# Tuning a nanobody against 5-carboxymethyl-2-hydroxymuconate isomerase

The starting design was a 119-residue nanobody seated on a largely helical face of 5-carboxymethyl-2-hydroxymuconate isomerase from Actinomycetes. All structures, gains, losses and ties here are computational estimates, not measurements.

Target sequence: MPQITVEYSASLTDAFDRRAFALALHPVLAEVAGSDLGAFKTRAYRLDEAVVGDGSGEAMVHVRVALLSGRDAATKAAVSDAALTVLTEHLAGVTGQRVQATVEIAELDKDSYRKQVVGDL

Starting nanobody: EVQLVESGGGVVQPGGSLRLSCAASGSILSNANLYWYRQAAGIERELIATINRSGRTDYVDSVKGRFTISRDNSENTMYLQMNSLRAEDTGLYYCAALVSSGGVFRIYWGQGTLVTVSS

A model of the two together, with the target as the first chain:
Amino acid sequence: MPQITVEYSASLTDAFDRRAFALALHPVLAEVAGSDLGAFKTRAYRLDEAVVGDGSGEAMVHVRVALLSGRDAATKAAVSDAALTVLTEHLAGVTGQRVQATVEIAELDKDSYRKQVVGDL
Amino acid sequence: EVQLVESGGGVVQPGGSLRLSCAASGSILSNANLYWYRQAAGIERELIATINRSGRTDYVDSVKGRFTISRDNSENTMYLQMNSLRAEDTGLYYCAALVSSGGVFRIYWGQGTLVTVSS
Repeated sequence: MPQITVEYSASLTDAFDRRAFALALHPVLAEVAGSDLGAFKTRAYRLDEAVVGDGSGEAMVHVRVALLSGRDAATKAAVSDAALTVLTEHLAGVTGQRVQATVEIAELDKDSYRKQVVGDL
Repeated sequence: EVQLVESGGGVVQPGGSLRLSCAASGSILSNANLYWYRQAAGIERELIATINRSGRTDYVDSVKGRFTISRDNSENTMYLQMNSLRAEDTGLYYCAALVSSGGVFRIYWGQGTLVTVSS
């Protein structure tokens, strides 16, 4: 039941297509992790203020992938590496800025996580 | 299209060694994330080893210290050296590669090679 958060510098608003990134990311991570594609949810937050290092003007993108608890370390590393690979390629067209791209894996407590589908199409 | 072909599976006694190979069409493995999965009968396929595009390796605890993933970009081949094999290592072993072509990401899978550890 992956919950994915993308935080990105406002300076990347035009150069970084968050929807295209999410749509490329979901099937990749579903295969790597062995998870259901339909369970992936990504939200993106534009950062009005982002400071990287000494503040000299680098931009950032940070992706947090929250997986149900109980995954082994190799699976989390594989998910993190795959997410960074997809992210890096979706940033390959950025010019005039240096971007620090990062991914972290977080855990959802599987004993307390709840999901319900409501409504129909 | 990328094709991955595993080889090197077979029957081995407990404590023995095998080296699996995964050969790829073309030279696309040099900048790919690469994986070994295994599947025991009646169980879901599990990731056991990874090597990312920068060469970092990660292993599940059950194989750490016994298995080594590596790649040889000049031969466009990935390997899994399996030492100190145990009965629970029996299963189909699949290689996989995360590849990007024209901005489209895909995971390619091999057909699997059977490893049987039996006394």

Numbering runs sequentially along each chain, not by an antibody scheme. CDR3 residues L98, F105 and I107 covered a patch formed by target V28, E31, A82, T85, V86 and E89. Nanobody N33 and N52 hydrogen-bonded to target D81, while framework Y37 and W109 bonded to the target's V32 backbone and E31, respectively. Each round mutated the parent sequence, meaning the best design so far.

## Round 1: Y59A and L98V

Y59 in CDR2 only grazed target A74, while L98 rested against target V28, A82 and T85. Relative to the parent sequence, the pair was predicted to disfavor complex formation. V98 kept only V28, suggesting that valine was too short to span the patch, although Y59A may have contributed.

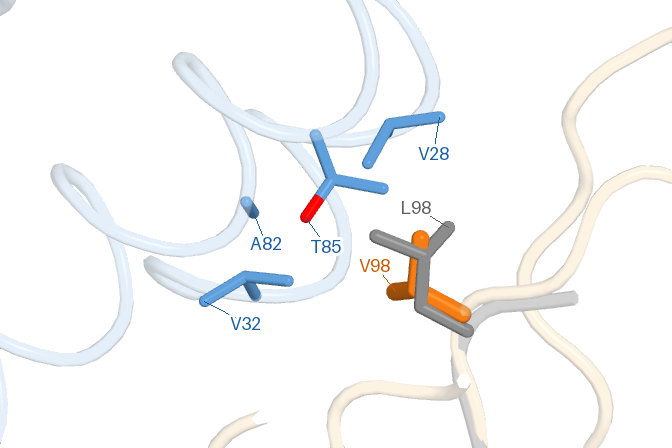
L98V beside target V28, V32, A82 and T85, with the old side chain gray, the new one orange and target residues blue. Here and below, any dashes link polar atoms that lie close in one sampled model; only those that persist from model to model count as bonds in the text.

## Round 2: D58G and Y59D

D58 in CDR2 lay against target A74 and A77, near the like charge of D81, and Y59 skimmed A74. In predicted binding, this was a large step backward. Both new residues merely brushed A74, and nanobody R53 left target T85. Stripping the side chain from position 58 probably cost useful packing.

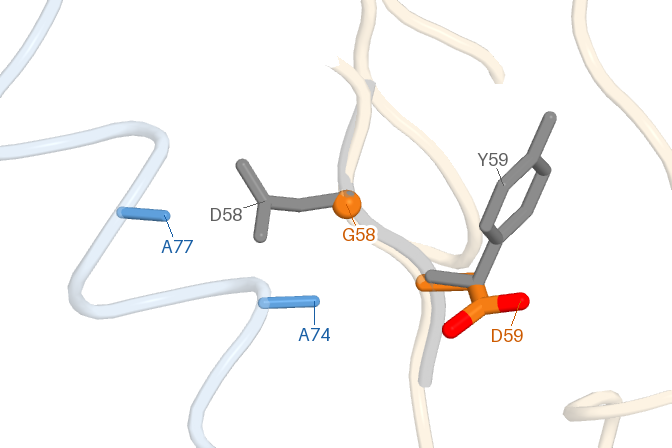
D58G and Y59D with target A74 and A77.

## Round 3: D58Y and Y59V

The same residues changed again: D58, over target A74 and A77, and the peripheral Y59. This variant was a keeper, predicted to bind better, and became the parent sequence. Y58 covered both alanines without putting a negative charge near target D81, a plausible source of the gain. V59 made little contact, but the backbone of nanobody D61 gained a hydrogen bond to target D72, despite their like charges. Neither mutation was tested alone.

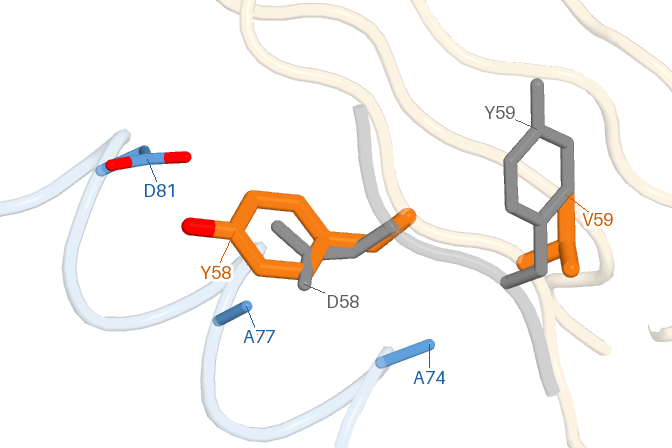
D58Y and Y59V with target A74, A77 and D81.

## Round 4: L98D and I107L

In CDR3, L98 bridged target V28, A82 and T85, and I107 leaned on target V28 and E31. Predicted affinity fell sharply, and no reliable binding pose emerged. Burying a charged aspartate on a mostly nonpolar patch was the likelier problem, though I107L could not be cleared.

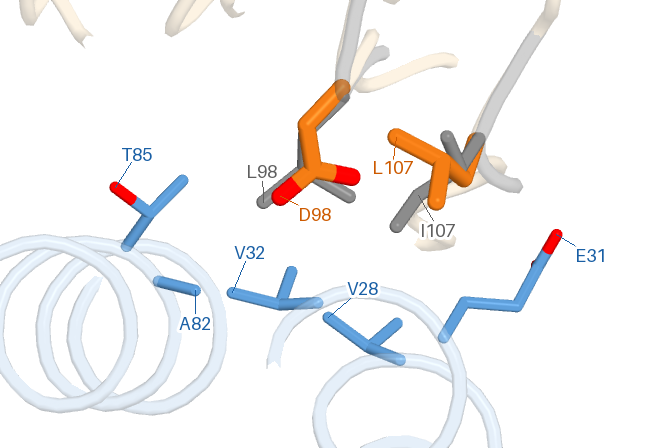
L98D and I107L laid onto the parent's pose, with target V28, E31, V32, A82 and T85.

## Round 5: N33F and N52S

N33 in CDR1 hydrogen-bonded to target T85 and the D81 backbone, and N52 in CDR2 also bonded to D81. The pair was computed to strongly disfavor complex formation. The variant could not be placed with confidence. Phenylalanine cannot make asparagine's side-chain hydrogen bonds, and serine may have been too short to reach.

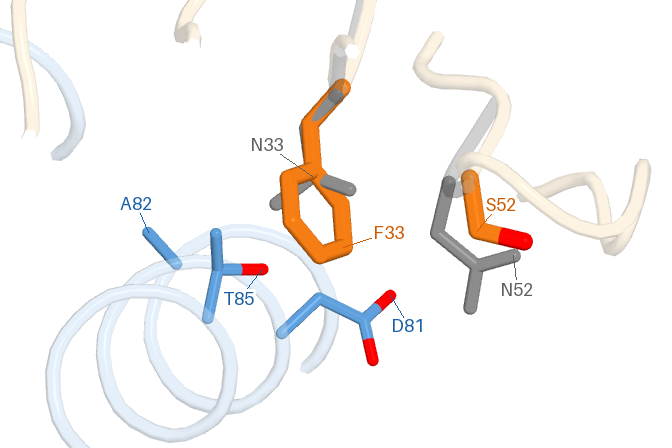
N33F and N52S laid onto the parent's pose, with target D81, A82 and T85.

## Round 6: N52L

N52 both rested on target D81 and hydrogen-bonded to it. For modelled binding, this single mutation was a major setback, leaving no dependable pose. Leucine is roughly asparagine's size but nonpolar, so the target's aspartate probably needed a polar partner here.

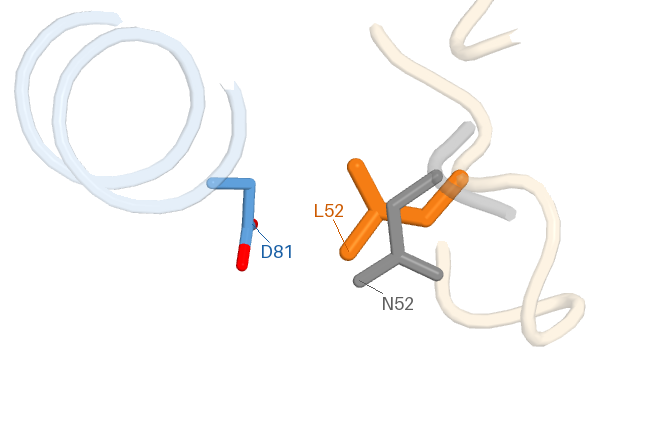
N52L beside target D81.

## Round 7: Y35F and L98W

Y35 in CDR1 contacted target V32 and A78, while L98 sat on target V28, A82 and T85. This was one to drop, with far weaker binding predicted. Its placement was uncertain. Tryptophan may have overfilled the space that suited leucine, but loss of the tyrosine hydroxyl could also have mattered.

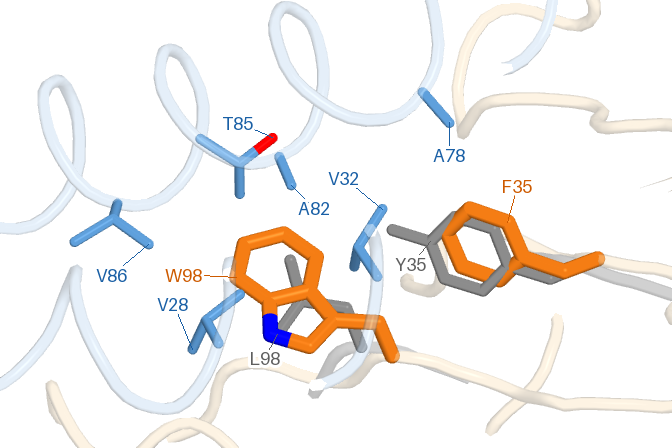
L98W and Y35F with target V28, V32, A78, A82, T85 and V86.

## Round 8: F105L

F105 in CDR3 lay across target T85, V86 and E89. Predicted affinity rose, and F105L joined the parent sequence. Leucine touched the same residues, so the contacts alone did not explain the gain. A smaller, more flexible side chain may have fitted the helix surface better.

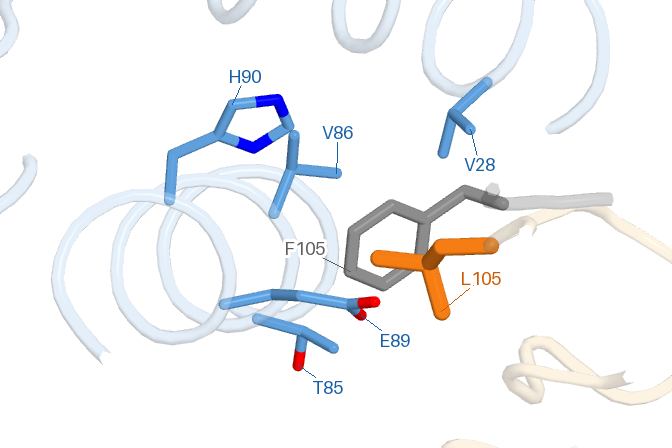
F105L with target V28, T85, V86, E89 and H90.

## Round 9: T50L and V59F

In CDR2, T50 sat against target A78, and V59 skimmed target D72 and A74. The modelled changes seemed to disfavor complex formation. L50 still met A78, but framework L47 lost target T75, and framework V60 and D61 lost their packing and hydrogen bond with D72. The extra bulk may have nudged this edge away.

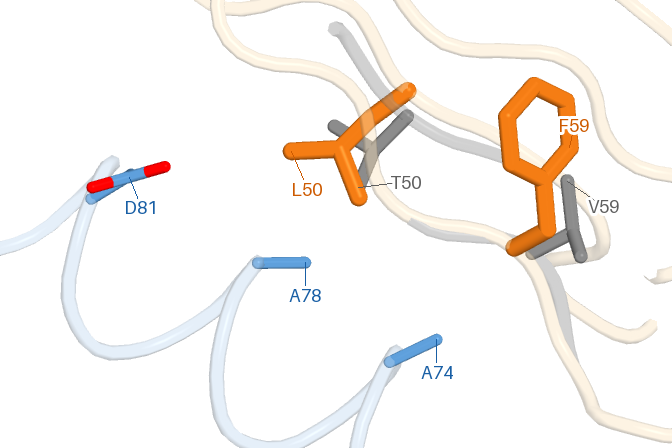
T50L and V59F with target A74, A78 and D81.

## Round 10: V59L and L105W

V59 lightly touched target D72 and A74, while L105 covered target T85, V86 and E89. Predicted binding took a step backward. W105 kept leucine's partners, but hydrogen bonds vanished between nanobody N33 and the target D81 backbone, and between nanobody D61 and target D72. Either larger side chain could have shifted the nanobody.

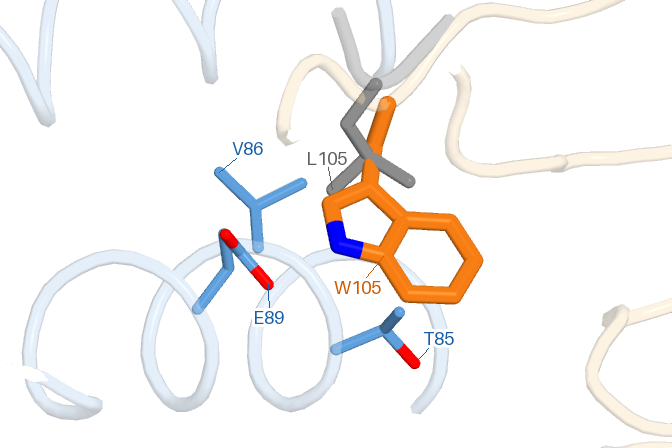
L105W with target T85, V86 and E89.

## Round 11: Y35H

Y35 spanned target V32 and A78. The variant was a discard, expected to bind worse. H35 lost V32 and scarcely reached A78, and new packing by nanobody N33 on target D81 and nanobody L47 on target A74 did not compensate. The smaller, more polar ring probably left this space underfilled.

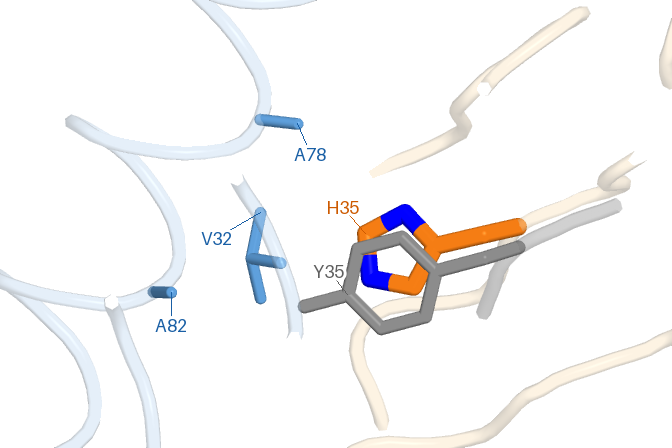
Y35H with target V32, A78 and A82.

## Round 12: N52H and Y58E

N52 hydrogen-bonded to target D81, and Y58 covered target A74 and A77. Computed affinity fell. H52 touched D81 without the hydrogen bond, E58 hardly met the alanines, and nanobody Y35 lost target V32. Those losses apparently outweighed a new salt bridge from nanobody R56 to D81.

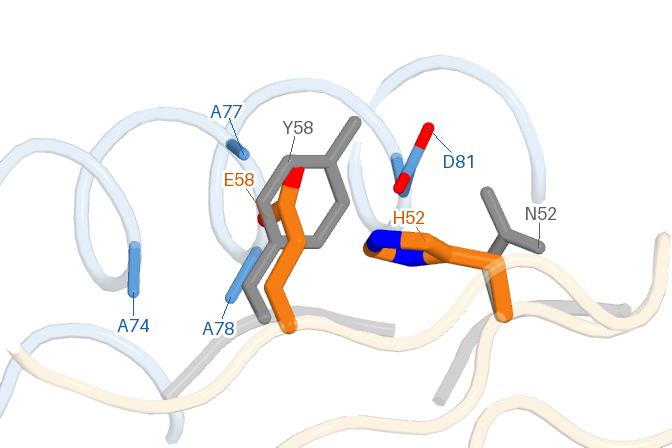
Y58E and N52H with target A74, A77, A78 and D81.

## Round 13: Y58D and L105F

These mutations restored starting residues in place of Y58, on target A74 and A77, and L105, on target T85, V86 and E89. Together they were predicted to disfavor complex formation. D58 lost A77 and brought its charge back near target D81, while F105 kept the same partners. This agreed with rounds 3 and 8, without showing each mutation's share.

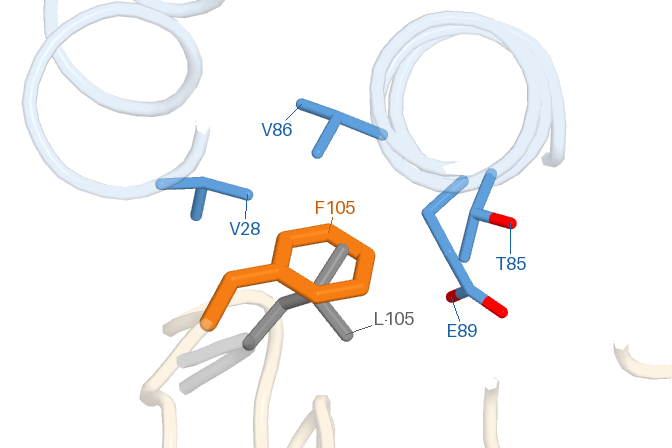
L105F with target V28, T85, V86 and E89.

## Round 14: N33W and Y58L

N33 bonded to target T85 and the D81 backbone, and Y58 rested on target A74 and A77. In expected binding, this was a long step backward, with no trustworthy pose. As in round 5, an aromatic replaced N33, which suggested a need for a small polar residue, although both rounds included another mutation.

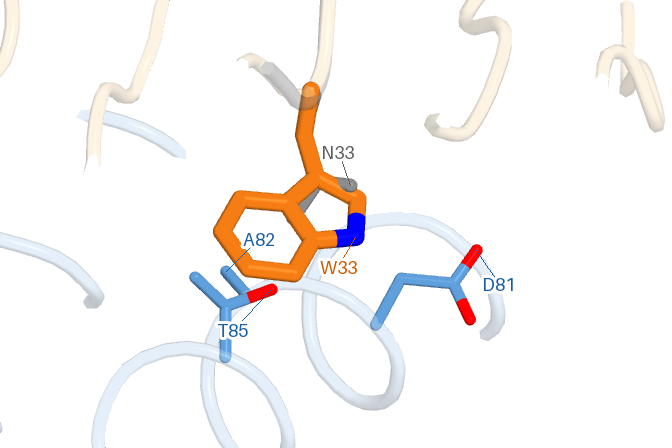
N33W laid onto the parent's pose, with target D81, A82 and T85.

## Round 15: L105P and I107V

L105 contacted target T85, V86 and E89, and I107 contacted target E31 and V32. The prediction was no real gain or loss, so the parent sequence stayed. P105 gave up T85, V107 traded V32 for target V28, and nanobody D61 lost its bond to target D72. New packing of nanobody S100 against E89 may have helped offset the losses.

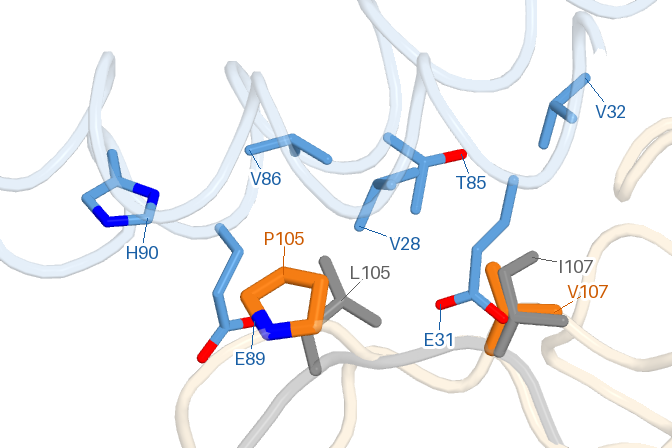
L105P and I107V with target V28, E31, V32, T85, V86 and E89.

## Round 16: A32V and S100L

Nanobody A32 in CDR1 had no lasting target contact, and S100 in CDR3, initially hydrogen-bonded to target E89, now only grazed it. Predicted affinity rose, and both mutations were carried forward. L100 settled against E89, plausibly along the nonpolar stem of the glutamate. The new valine stayed off the target, though an indirect effect on CDR1 remained possible.

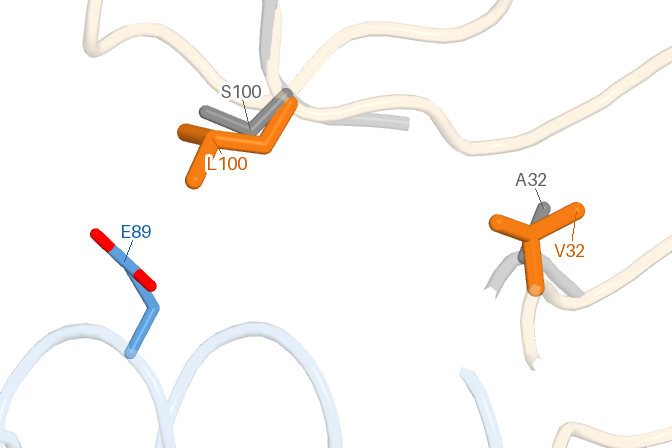
S100L and A32V with target E89.

## Round 17: Y35L and Y58R

Y35 lay on target V32 and A78, and Y58 on target A74 and A77. Relative to the parent sequence, the pair was modelled as disfavoring complex formation. R58 kept both alanines, but L35 only brushed A78. Nanobody N33 lost its hydrogen bonds and T50 its packing, while nanobody L47, L98 and L105 gained contacts. Removing the ring at position 35 may have let the interface slip.

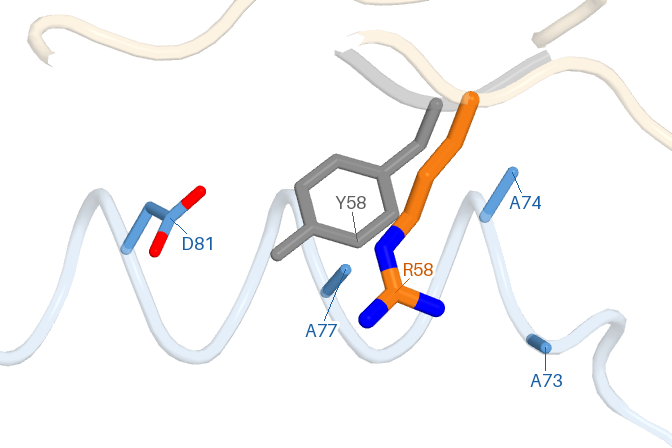
Y58R with target A73, A74, A77 and D81.

## Round 18: R53A and L105H

R53 in CDR2 touched target T85, and L105 covered target T85, V86 and E89. Predicted binding neither gained nor lost appreciably, and the parent sequence was retained. A53 made no lasting contact, while H105 kept leucine's partners. The arginine contact therefore looked dispensable, and position 105 seemed to tolerate a compact polar ring.

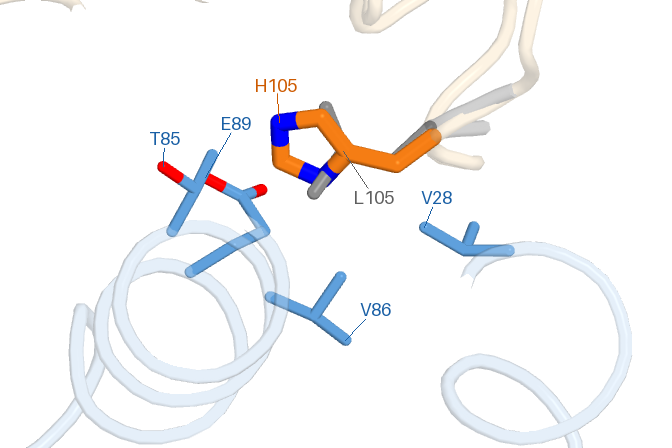
L105H with target V28, T85, V86 and E89.

## What this target wants from a binder

The best design came from round 16 and carried A32V, D58Y, Y59V, S100L and F105L. It was predicted to bind far better than the start, with a confidently modelled interface.

Final nanobody: EVQLVESGGGVVQPGGSLRLSCAASGSILSNVNLYWYRQAAGIERELIATINRSGRTYVVDSVKGRFTISRDNSENTMYLQMNSLRAEDTGLYYCAALVLSGGVLRIYWGQGTLVTVSS

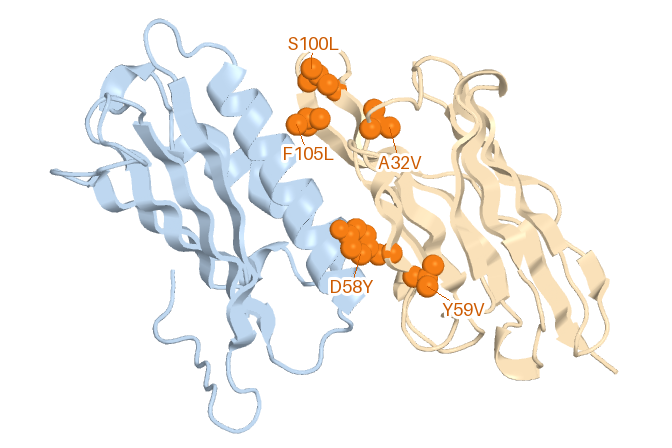
The final complex, with the target pale blue, the nanobody pale orange and side chains that differ from the start as orange spheres.

The predictions favored a polar center surrounded by well-fitted nonpolar packing. At the center, nanobody N33 and N52 supplied hydrogen bonds around target D81 and T85. Beside them, the preferred residues were tyrosine at 35, spanning target V32 and A78, and leucine at 98, on target V28, A82 and T85. Single mutations supported N52 and Y35, whereas the case for N33 and L98 rested on pairs.

Farther out, the predictions favored tyrosine at 58 over target A74 and A77, accompanied by valine at 59, and leucines at 100 and 105 around target E89. Position 105 also accepted proline or histidine in paired mutations, suggesting that compactness mattered most there.

They argued against a nonpolar residue at 52, a smaller one at 35 and large aromatics at 105. More tentatively, they disfavored aromatics at 33, acids or glycine at 58, extra bulk at 50 and 59, and a shorter, charged or much larger side chain at 98.